Q: The target is subunit IIB of a PTS sugar transporter from Bacillaceae: MKILLCCAAGMSTSIIVKKMQASAESQGKQYMIKAVDQGKAEDDIKDCDVVLLGPQIRFSLPRFQELGKQYNVPVEVINQMHYGMCNGEAILQHAESMVSKA
The starting minibinder is: RDLDELLDEFVRALKRGDERAARRSMRRLIRAAEGNEEFAHFVNFIYDLFRNARDHEEAKRDAREIVARVRRESDNDGMIRLAERLDRALSQ

This is the structural model for those sequences.
Amino acid sequence: MKILLCCAAGMSTSIIVKKMQASAESQGKQYMIKAVDQGKAEDDIKDCDVVLLGPQIRFSLPRFQELGKQYNVPVEVINQMHYGMCNGEAILQHAESMVSKA
Amino acid sequence: RDLDELLDEFVRALKRGDERAARRSMRRLIRAAEGNEEFAHFVNFIYDLFRNARDHEEAKRDAREIVARVRRESDNDGMIRLAERLDRALSQ
């Protein structure tokens, strides 16, 4: 599974990726998890399975969902509590639920 | 420099809406954390919470909820201490 995280420009999301990757590895799962600025996401969305938006850019959700429809990629916003706590396990579970809904 | 003093400066600046002072204090806090990415992420998140809030009571309430969750669930002693200090500053 390929997961794309989109965040506001200048936000450090490497810790979120690291936490999600650690949770996946502890479960024996090999996911590709990548973070990009929202301005660069268009090139990557076509090659991923799900898109998660940081809560700071939640107002961009309609635009990203419209783009995701072109490639059959679901797009949702990360829960504010999970994001603030760096809860990689919960964010990973959110991404997994998006695939099972499709 | 004492982390408590930096946190107090940060919260005071947030409460009075002084964006420049808050950003300056935030940078000092992140530097004092010496590469602790979880700490830096959390401080940035609190800053954004206040910056984007419609009123500071909403931001304060949301910040205290997240801080309480960190105190209960983090396995990082540094994050727990940060959360405790931040909660104290927010309660003033």
């Amino acid at each position: 599974m390929k997961i794309l995280l989109c965040c506001a420009a200048g936000m450090s999301t490497s810790i979120i990726v690291k936490k999600m990757q650690a949770s996946a590895e502890s479960q024996g799962k090999q996911y590709m998890i990548k973070a990009v600025d929202q301005g660069k996401a268009e090139d990557d969305i076509k090659d991923c399975d799900v898109v998660l938006l940081g809560p700071q850019i939640r107002f961009s959700l309609p635009r990203f969902q419209e783009l995701g429809k072109q490639y059959n990629v679901p797009v949702e916003v990360i829960n504010q509590m999970h994001y603030g706590m760096c809860n990689g396990e919960a964010i990973l579970q959110h991404a997994e639920s998006m695939v099972s809904k499709a | 420099r004492d982390l408590d003093e930096l946190l107090d400066e940060f919260v005071r600046a947030l409460k009075r809406g002084d964006e420049r002072a808050a950003r300056r204090s935030m940078r000092r806090l992140i530097r004092a954390a010496e590469g602790n990415e979880e700490f830096a992420h959390f401080v940035n998140f609190i800053y954004d919470l206040f910056r984007n809030a419609r009123d500071h009571e909403e931001a304060k309430r949301d910040a205290r909820e997240i801080v309480a969750r960190v105190r209960r669930e983090s396995d990082n002693d540094g994050m727990i201490r940060l959360a405790e200090r931040l909660d104290r500053a927010l309660s003033q």
How does it sit on the target?

A: On binder helix 3, His41 lies against target Ile15, Ile16, Tyr83 and Cys86 and hydrogen-bonds to the Tyr83 backbone. Binder Phe45 meets target Gln80, Tyr83 and Gly84, while binder Glu37 and Glu38 form salt bridges with target Lys18 and Lys19. Helix 4 covers target Met81 and Met85. All structures and outcomes here are model predictions, untested by experiment. Mutations are in the binder, and each design is compared with its parent, the best design so far.

Q: What comes of phenylalanine 45 to leucine with aspartate 48 to glutamate?

A: The design ranks far worse. In the parent, Phe45 spreads over target Gln80, Tyr83 and Gly84, and Asp48 touches target Gln56. The new design cannot be placed reliably on the target, so contacts do not reveal which mutation is responsible.

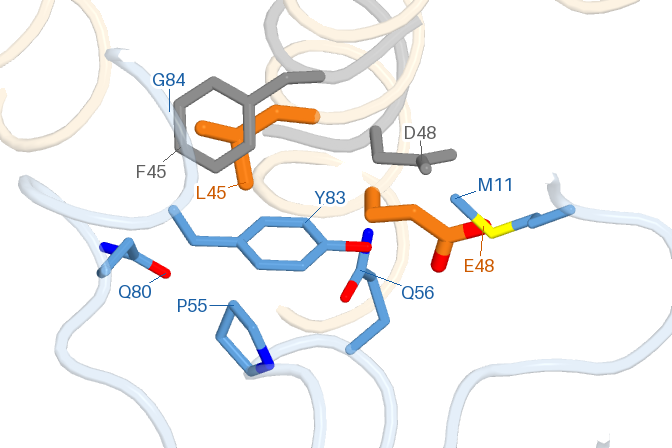
Phenylalanine 45 to leucine and aspartate 48 to glutamate, with old side chains gray, new ones orange, and target residues including Gln56 and Tyr83 blue. Each close-up shows one of several predicted models, with close polar atoms joined by dashes; the description keeps to bonds found in a majority of the models.

Q: And histidine 41 to glycine with glutamate 73 to glutamine?

A: This pair is predicted to destabilize the complex severely, leaving no dependable pose. Glycine removes the ring that fits among target Ile15, Ile16, Tyr83 and Cys86. That seems the likelier cause, although Glu73, which rests on target Met85, changes too.

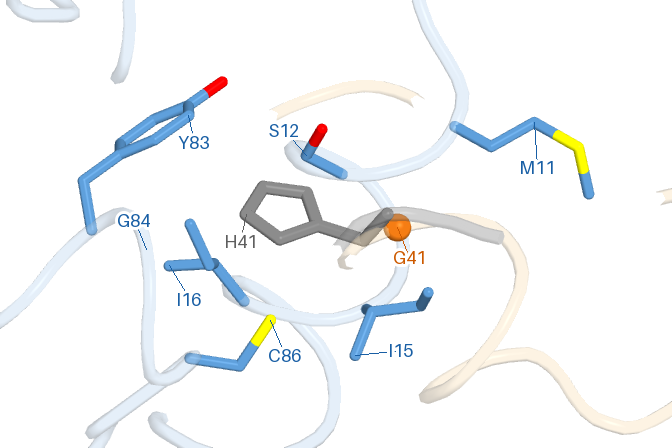
Histidine 41 to glycine, beside target Ile15, Ile16, Tyr83 and Cys86.

Q: How about glutamate 38 to arginine, phenylalanine 42 to histidine, arginine 69 to methionine and valine 70 to isoleucine?

A: It ranks worse, and its placement is uncertain. Glu38 pairs with target Lys19, so arginine may turn attraction into repulsion. The other mutations, near target Gly84 and Met85, could also contribute.

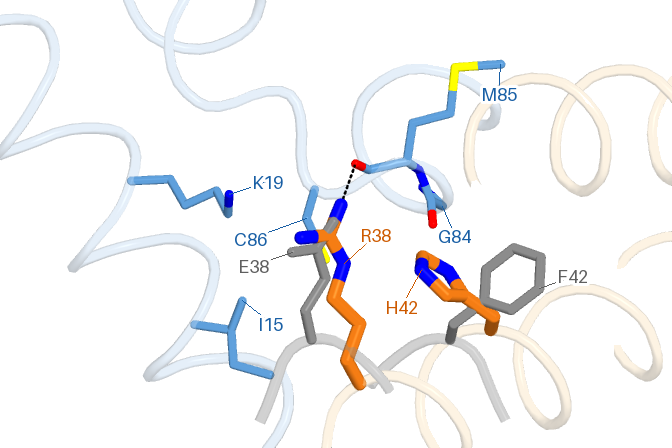
Glutamate 38 to arginine and phenylalanine 42 to histidine, near target Lys19, Gly84 and Cys86.

Q: What does arginine 69 to tyrosine do alone?

A: It is predicted to improve binding, and this design becomes the parent. Where arginine touches only target Met85, tyrosine lies against target Met81, His82 and Met85 and hydrogen-bonds to His82 and Asn87. A ring tipped with a hydroxyl plausibly suits these methionines and their polar neighbours. Elsewhere, binder Glu58 gains a salt bridge to target Arg58, and binder Val70 and Met79 settle against target Met85.

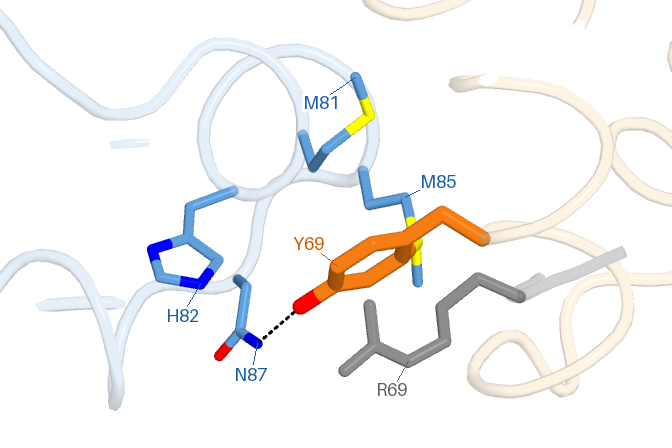
Arginine 69 to tyrosine, with target Met81, His82, Met85 and Asn87.

Q: What about phenylalanine 45 to leucine with arginine 54 to proline?

A: The pair ranks worse. Leu45 keeps target Gln56 and Tyr83 but gives up Gln80 and Gly84. Pro54 reaches target Phe59 from a loop where arginine has no lasting partner. The lost contacts may outweigh the gains in this parent.

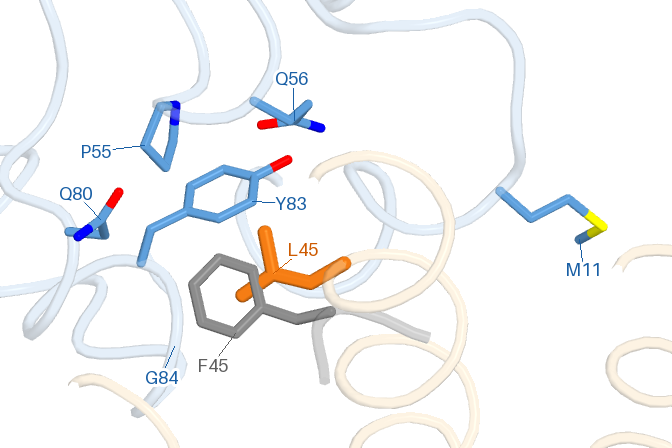
Phenylalanine 45 to leucine, facing target Gln56, Gln80, Tyr83 and Gly84.

Q: And glutamate 37 to phenylalanine, phenylalanine 45 to leucine, isoleucine 66 to methionine and tyrosine 69 to tryptophan?

A: Together they are predicted to impair binding greatly. The design forfeits Glu37's salt bridge to target Lys18 and replaces Tyr69, which hydrogen-bonds to target His82 and Asn87. Positions 45 and 66, both against target Gln80, change as well. Without a trustworthy pose, the cause stays open.

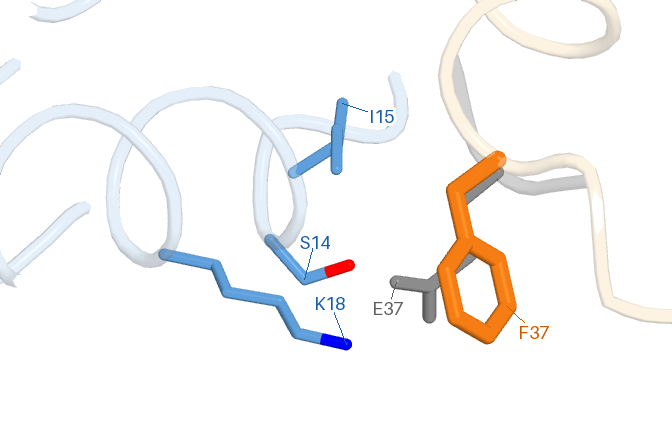
Glutamate 37 to phenylalanine, overlaid on the parent's pose near target Ser14, Ile15 and Lys18.

Q: How does glutamate 37 to tyrosine fare with phenylalanine 45 to threonine?

A: It ranks much worse, with no clear placement. Tyrosine cannot supply the negative charge facing target Lys18, and threonine offers far less nonpolar surface to target Tyr83. Either loss could matter.

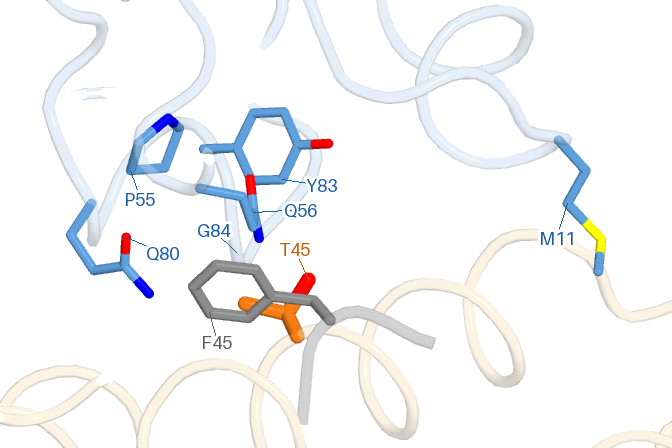
Phenylalanine 45 to threonine, near target Gln56, Gln80 and Tyr83.

Q: What of glutamate 58 to leucine, isoleucine 66 to glutamate, valine 70 to proline and glutamate 73 to lysine?

A: These are predicted to destabilize the complex strongly, and no reliable pose emerges. Leu58 cannot form the salt bridge to target Arg58, Glu66 brings charge beside target Met81, and Pro70 may distort helix 4 where it covers target Met85. Position 73 only grazes that methionine in the parent.

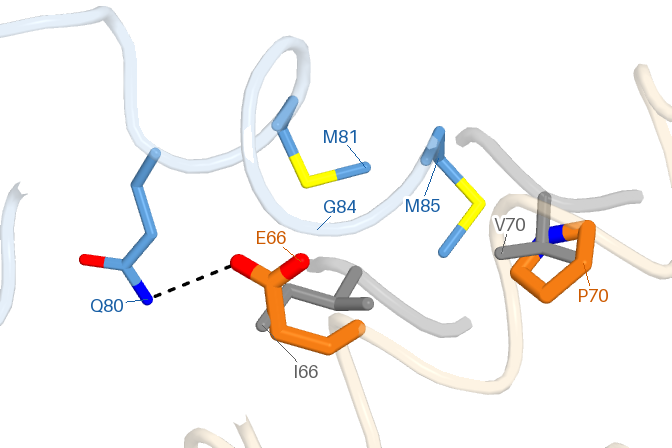
Isoleucine 66 to glutamate and valine 70 to proline, by target Gln80, Met81, Gly84 and Met85.

Q: And phenylalanine 45 to leucine with methionine 79 to lysine?

A: This ranks far below the parent. Binder Met79 touches target Met85, so lysine puts charge at a nonpolar contact just as the side chain facing target Tyr83 shrinks. That explanation is tentative, since the new pose is unresolved.

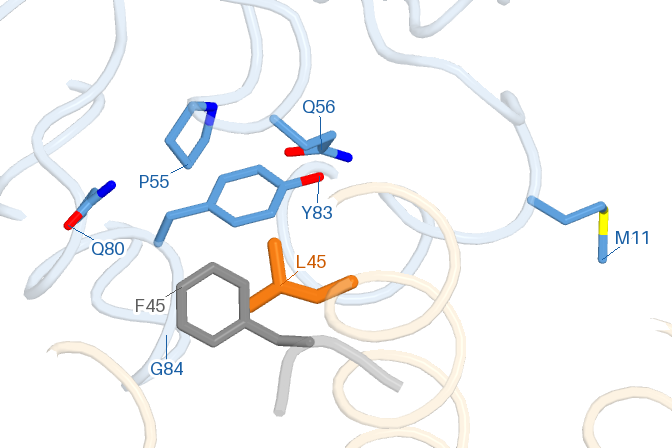
Phenylalanine 45 to leucine, alongside target Gln80, Tyr83 and Gly84.

Q: What happens with glutamate 38 to phenylalanine and glutamate 65 to arginine?

A: They are predicted to impair binding. Phe38 still touches target Cys86 but loses the salt bridge to target Lys19, and Arg65 only brushes target Met81, on which glutamate rests. The missing charge pair is a plausible cause, though it is not isolated.

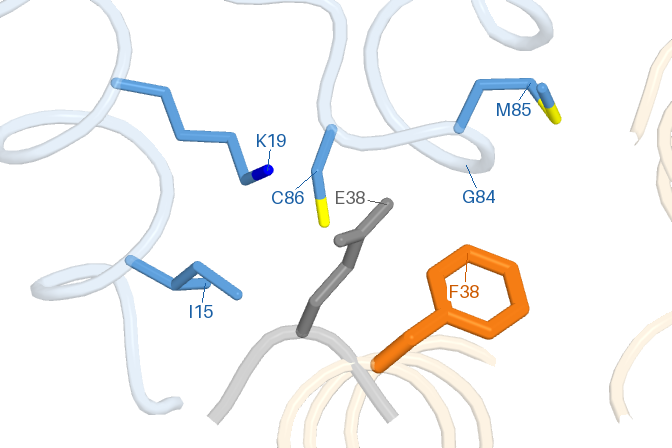
Glutamate 38 to phenylalanine, with target Ile15, Lys19 and Cys86.

Q: How about aspartate 48 to tyrosine, aspartate 62 to serine, tyrosine 69 to asparagine and serine 74 to asparagine?

A: The combination ranks worse. Asn69 keeps target Met81 and Met85 but loses the hydrogen bonds to target His82 and Asn87, and Asn74 lets go of target Met85. Tyr48 trades target Met11 for Pro55, while position 62 remains peripheral. The salt bridge to target Arg58 also disappears, so a looser hold along helix 4 may be responsible.

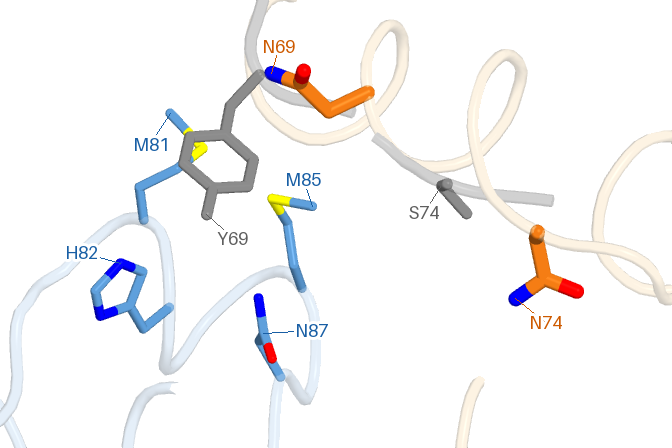
Tyrosine 69 to asparagine and serine 74 to asparagine, near target Met81, His82, Met85 and Asn87.

Q: And phenylalanine 45 to threonine with valine 70 to tyrosine?

A: The pair is predicted to impair binding sharply. Thr45 retains only target Gly84, losing Gln56, Gln80 and Tyr83. Tyr70 hydrogen-bonds to the target Gly84 backbone in place of valine's contact with target Met85. Binder Glu38 also loses its salt bridge, suggesting a wider shift of the interface.

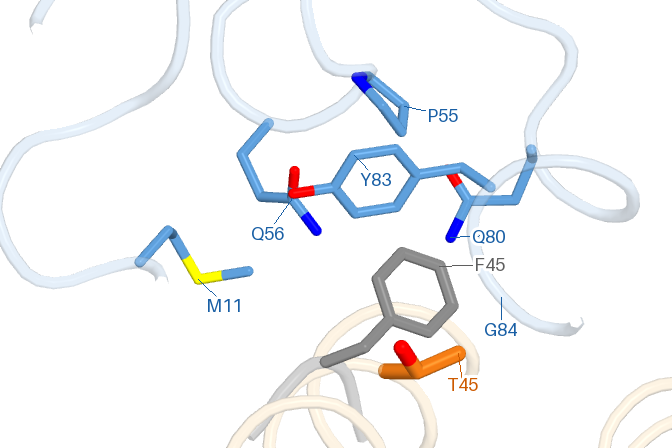
Phenylalanine 45 to threonine, with target Gln56, Gln80, Tyr83 and Gly84.

Q: What follows from arginine 27 to tyrosine, glutamate 34 to proline, aspartate 48 to glutamate and arginine 54 to proline?

A: The design ranks better, and all four carry forward. Tyr27 reaches target Met11 and Pro54 meets target Phe59, nonpolar contacts that neither arginine holds. Glu48 keeps target Gln56 and exchanges Met11 for Ala8, while Pro34 has no stable target partner. Broader coverage may offset some lost contact with target Gln80 and Met85. Glu48 and Pro54 each appear in an earlier losing design with Leu45, so a combination's result need not describe each member.

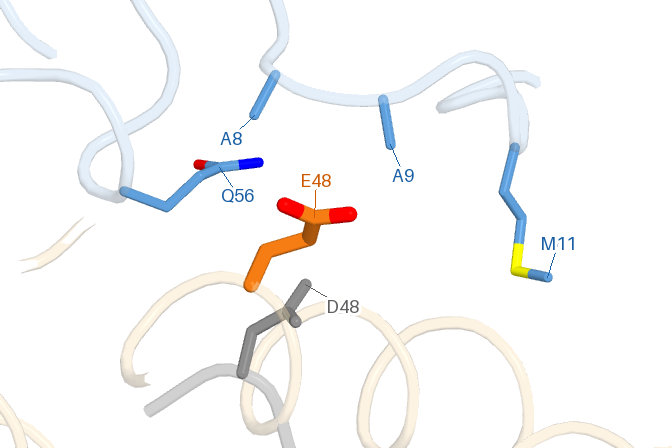
Aspartate 48 to glutamate, beside target Ala8, Ala9, Met11 and Gln56.

Q: What does asparagine 44 to aspartate do?

A: It ranks about level with the parent and is not kept. Asparagine skims target Met11, whereas aspartate touches and hydrogen-bonds to target Ser12. The cost of taking a charged group partly out of water may cancel that gain.

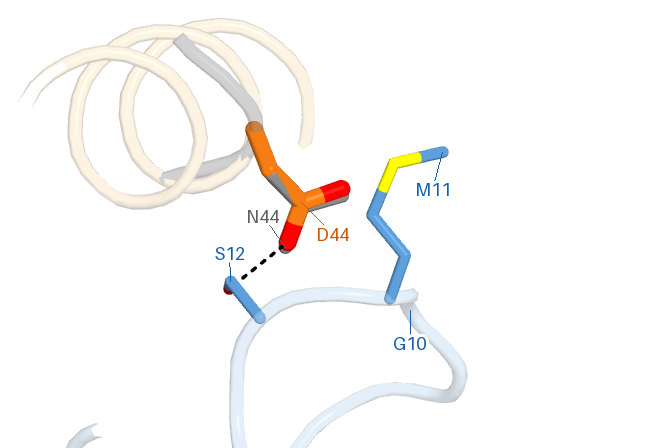
Asparagine 44 to aspartate, next to target Gly10, Met11 and Ser12.

Q: And asparagine 52 to leucine with isoleucine 66 to leucine?

A: They are predicted to stabilize the complex, giving a new parent. Leu52 replaces several glancing contacts with a firmer one on target Gln56. Leu66 keeps target Gln80 and adds Met81, while binder Phe45 and Asp62 also engage target Gln80, the latter through a backbone hydrogen bond. Leucine's shape and preference for helices may help at either site.

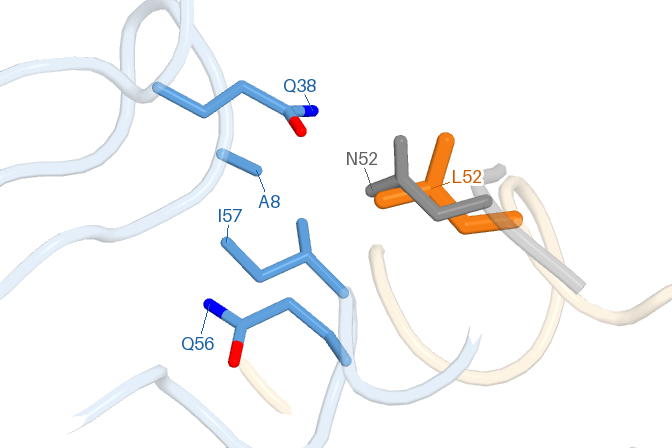
Asparagine 52 to leucine, among target Ala8, Gln38, Gln56 and Ile57.

Q: What about phenylalanine 45 to leucine with arginine 71 to alanine?

A: This ranks better and becomes the parent. Leu45 holds target Gln56 and Tyr83 but drops Pro55, Gln80 and Gly84, and position 71 has no persistent target contact before or after. The contacts do not explain the gain. Earlier mutations may now make leucine tolerable, or alanine may favor the binder's own helix.

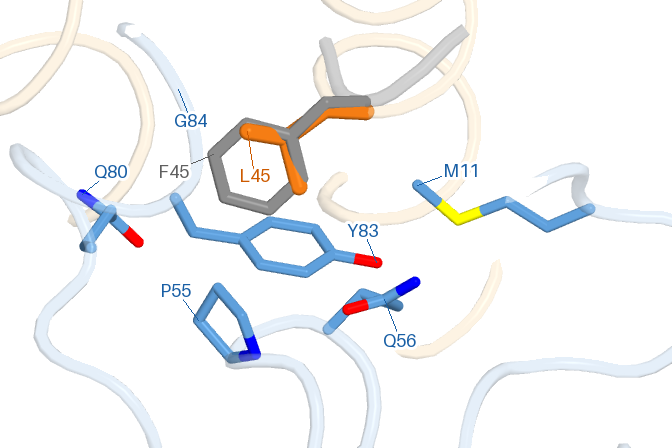
Phenylalanine 45 to leucine, amid target Pro55, Gln56, Gln80 and Tyr83.

Q: And glutamate 48 to serine, aspartate 62 to tyrosine, leucine 66 to arginine and glutamate 73 to aspartate?

A: The set is predicted to destabilize the complex greatly, and yields no credible pose. Ser48 may fall short of target Ala8 and Gln56, Tyr62 cannot keep aspartate's salt bridge to target Arg58, and Arg66 brings charge to target Met81. Position 73 has little contact to lose.

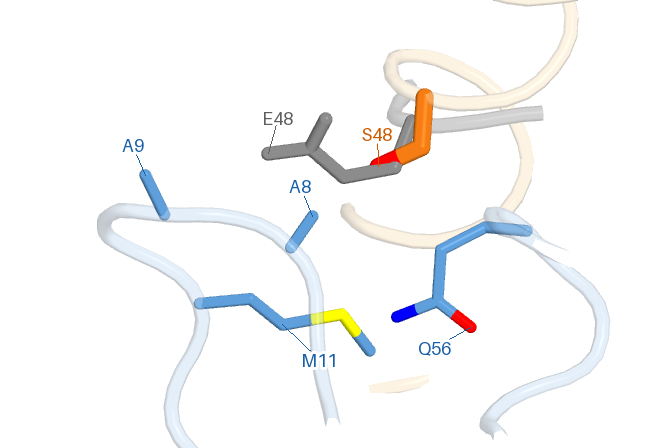
Glutamate 48 to serine, overlaid on the parent's pose near target Ala8, Met11 and Gln56.

Q: Which design comes out best overall?

A: The one that adds Leu45 and Ala71 to Tyr27, Pro34, Glu48, Leu52, Pro54, Leu66 and Tyr69. It ranks far better than the start, with a confidently predicted interface: RDLDELLDEFVRALKRGDERAARRSMYRLIRAAPGNEEFAHFVNLIYELFRLAPDHEEAKRDARELVAYVARESDNDGMIRLAERLDRALSQ

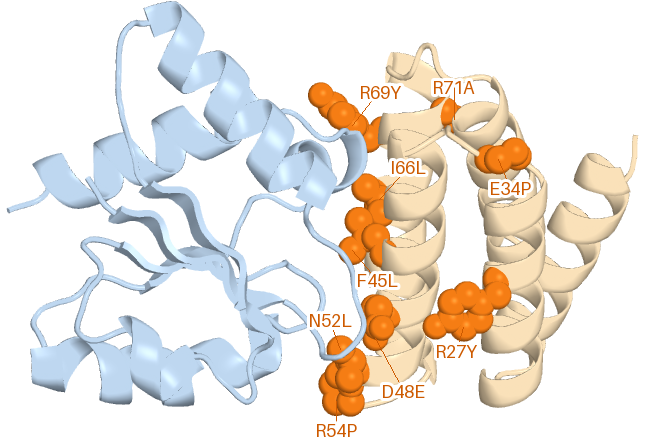
The whole final complex, with the target pale blue, the binder pale orange, and side chains that differ from the start as orange spheres.

Q: What does this target want from a binder?

A: The predictions favor a central His41 against target Ile15, Ile16, Tyr83 and Cys86, with acidic side chains on the flanks: binder Glu37 and Glu38 for target Lys18 and Lys19, and binder Glu58 and Asp62 for target Arg58. Over target Met81 and Met85 they favor binder Leu66, Tyr69 and Val70, with tyrosine the only gain traced to a single mutation. Binder Glu48, Leu49 and Leu52 gather around target Gln56, and binder Pro54 covers target Phe59. Position 45 suits a sizeable hydrophobic side chain, though leucine comes out ahead only alongside Ala71 and with its neighbours remodelled.

Designs rank worse when they remove His41 or the salt-bridging acids, put threonine at 45 or proline at 70, or add charge at 66 or 79. Each of those warnings comes from combined mutations, so the individual causes remain inferences.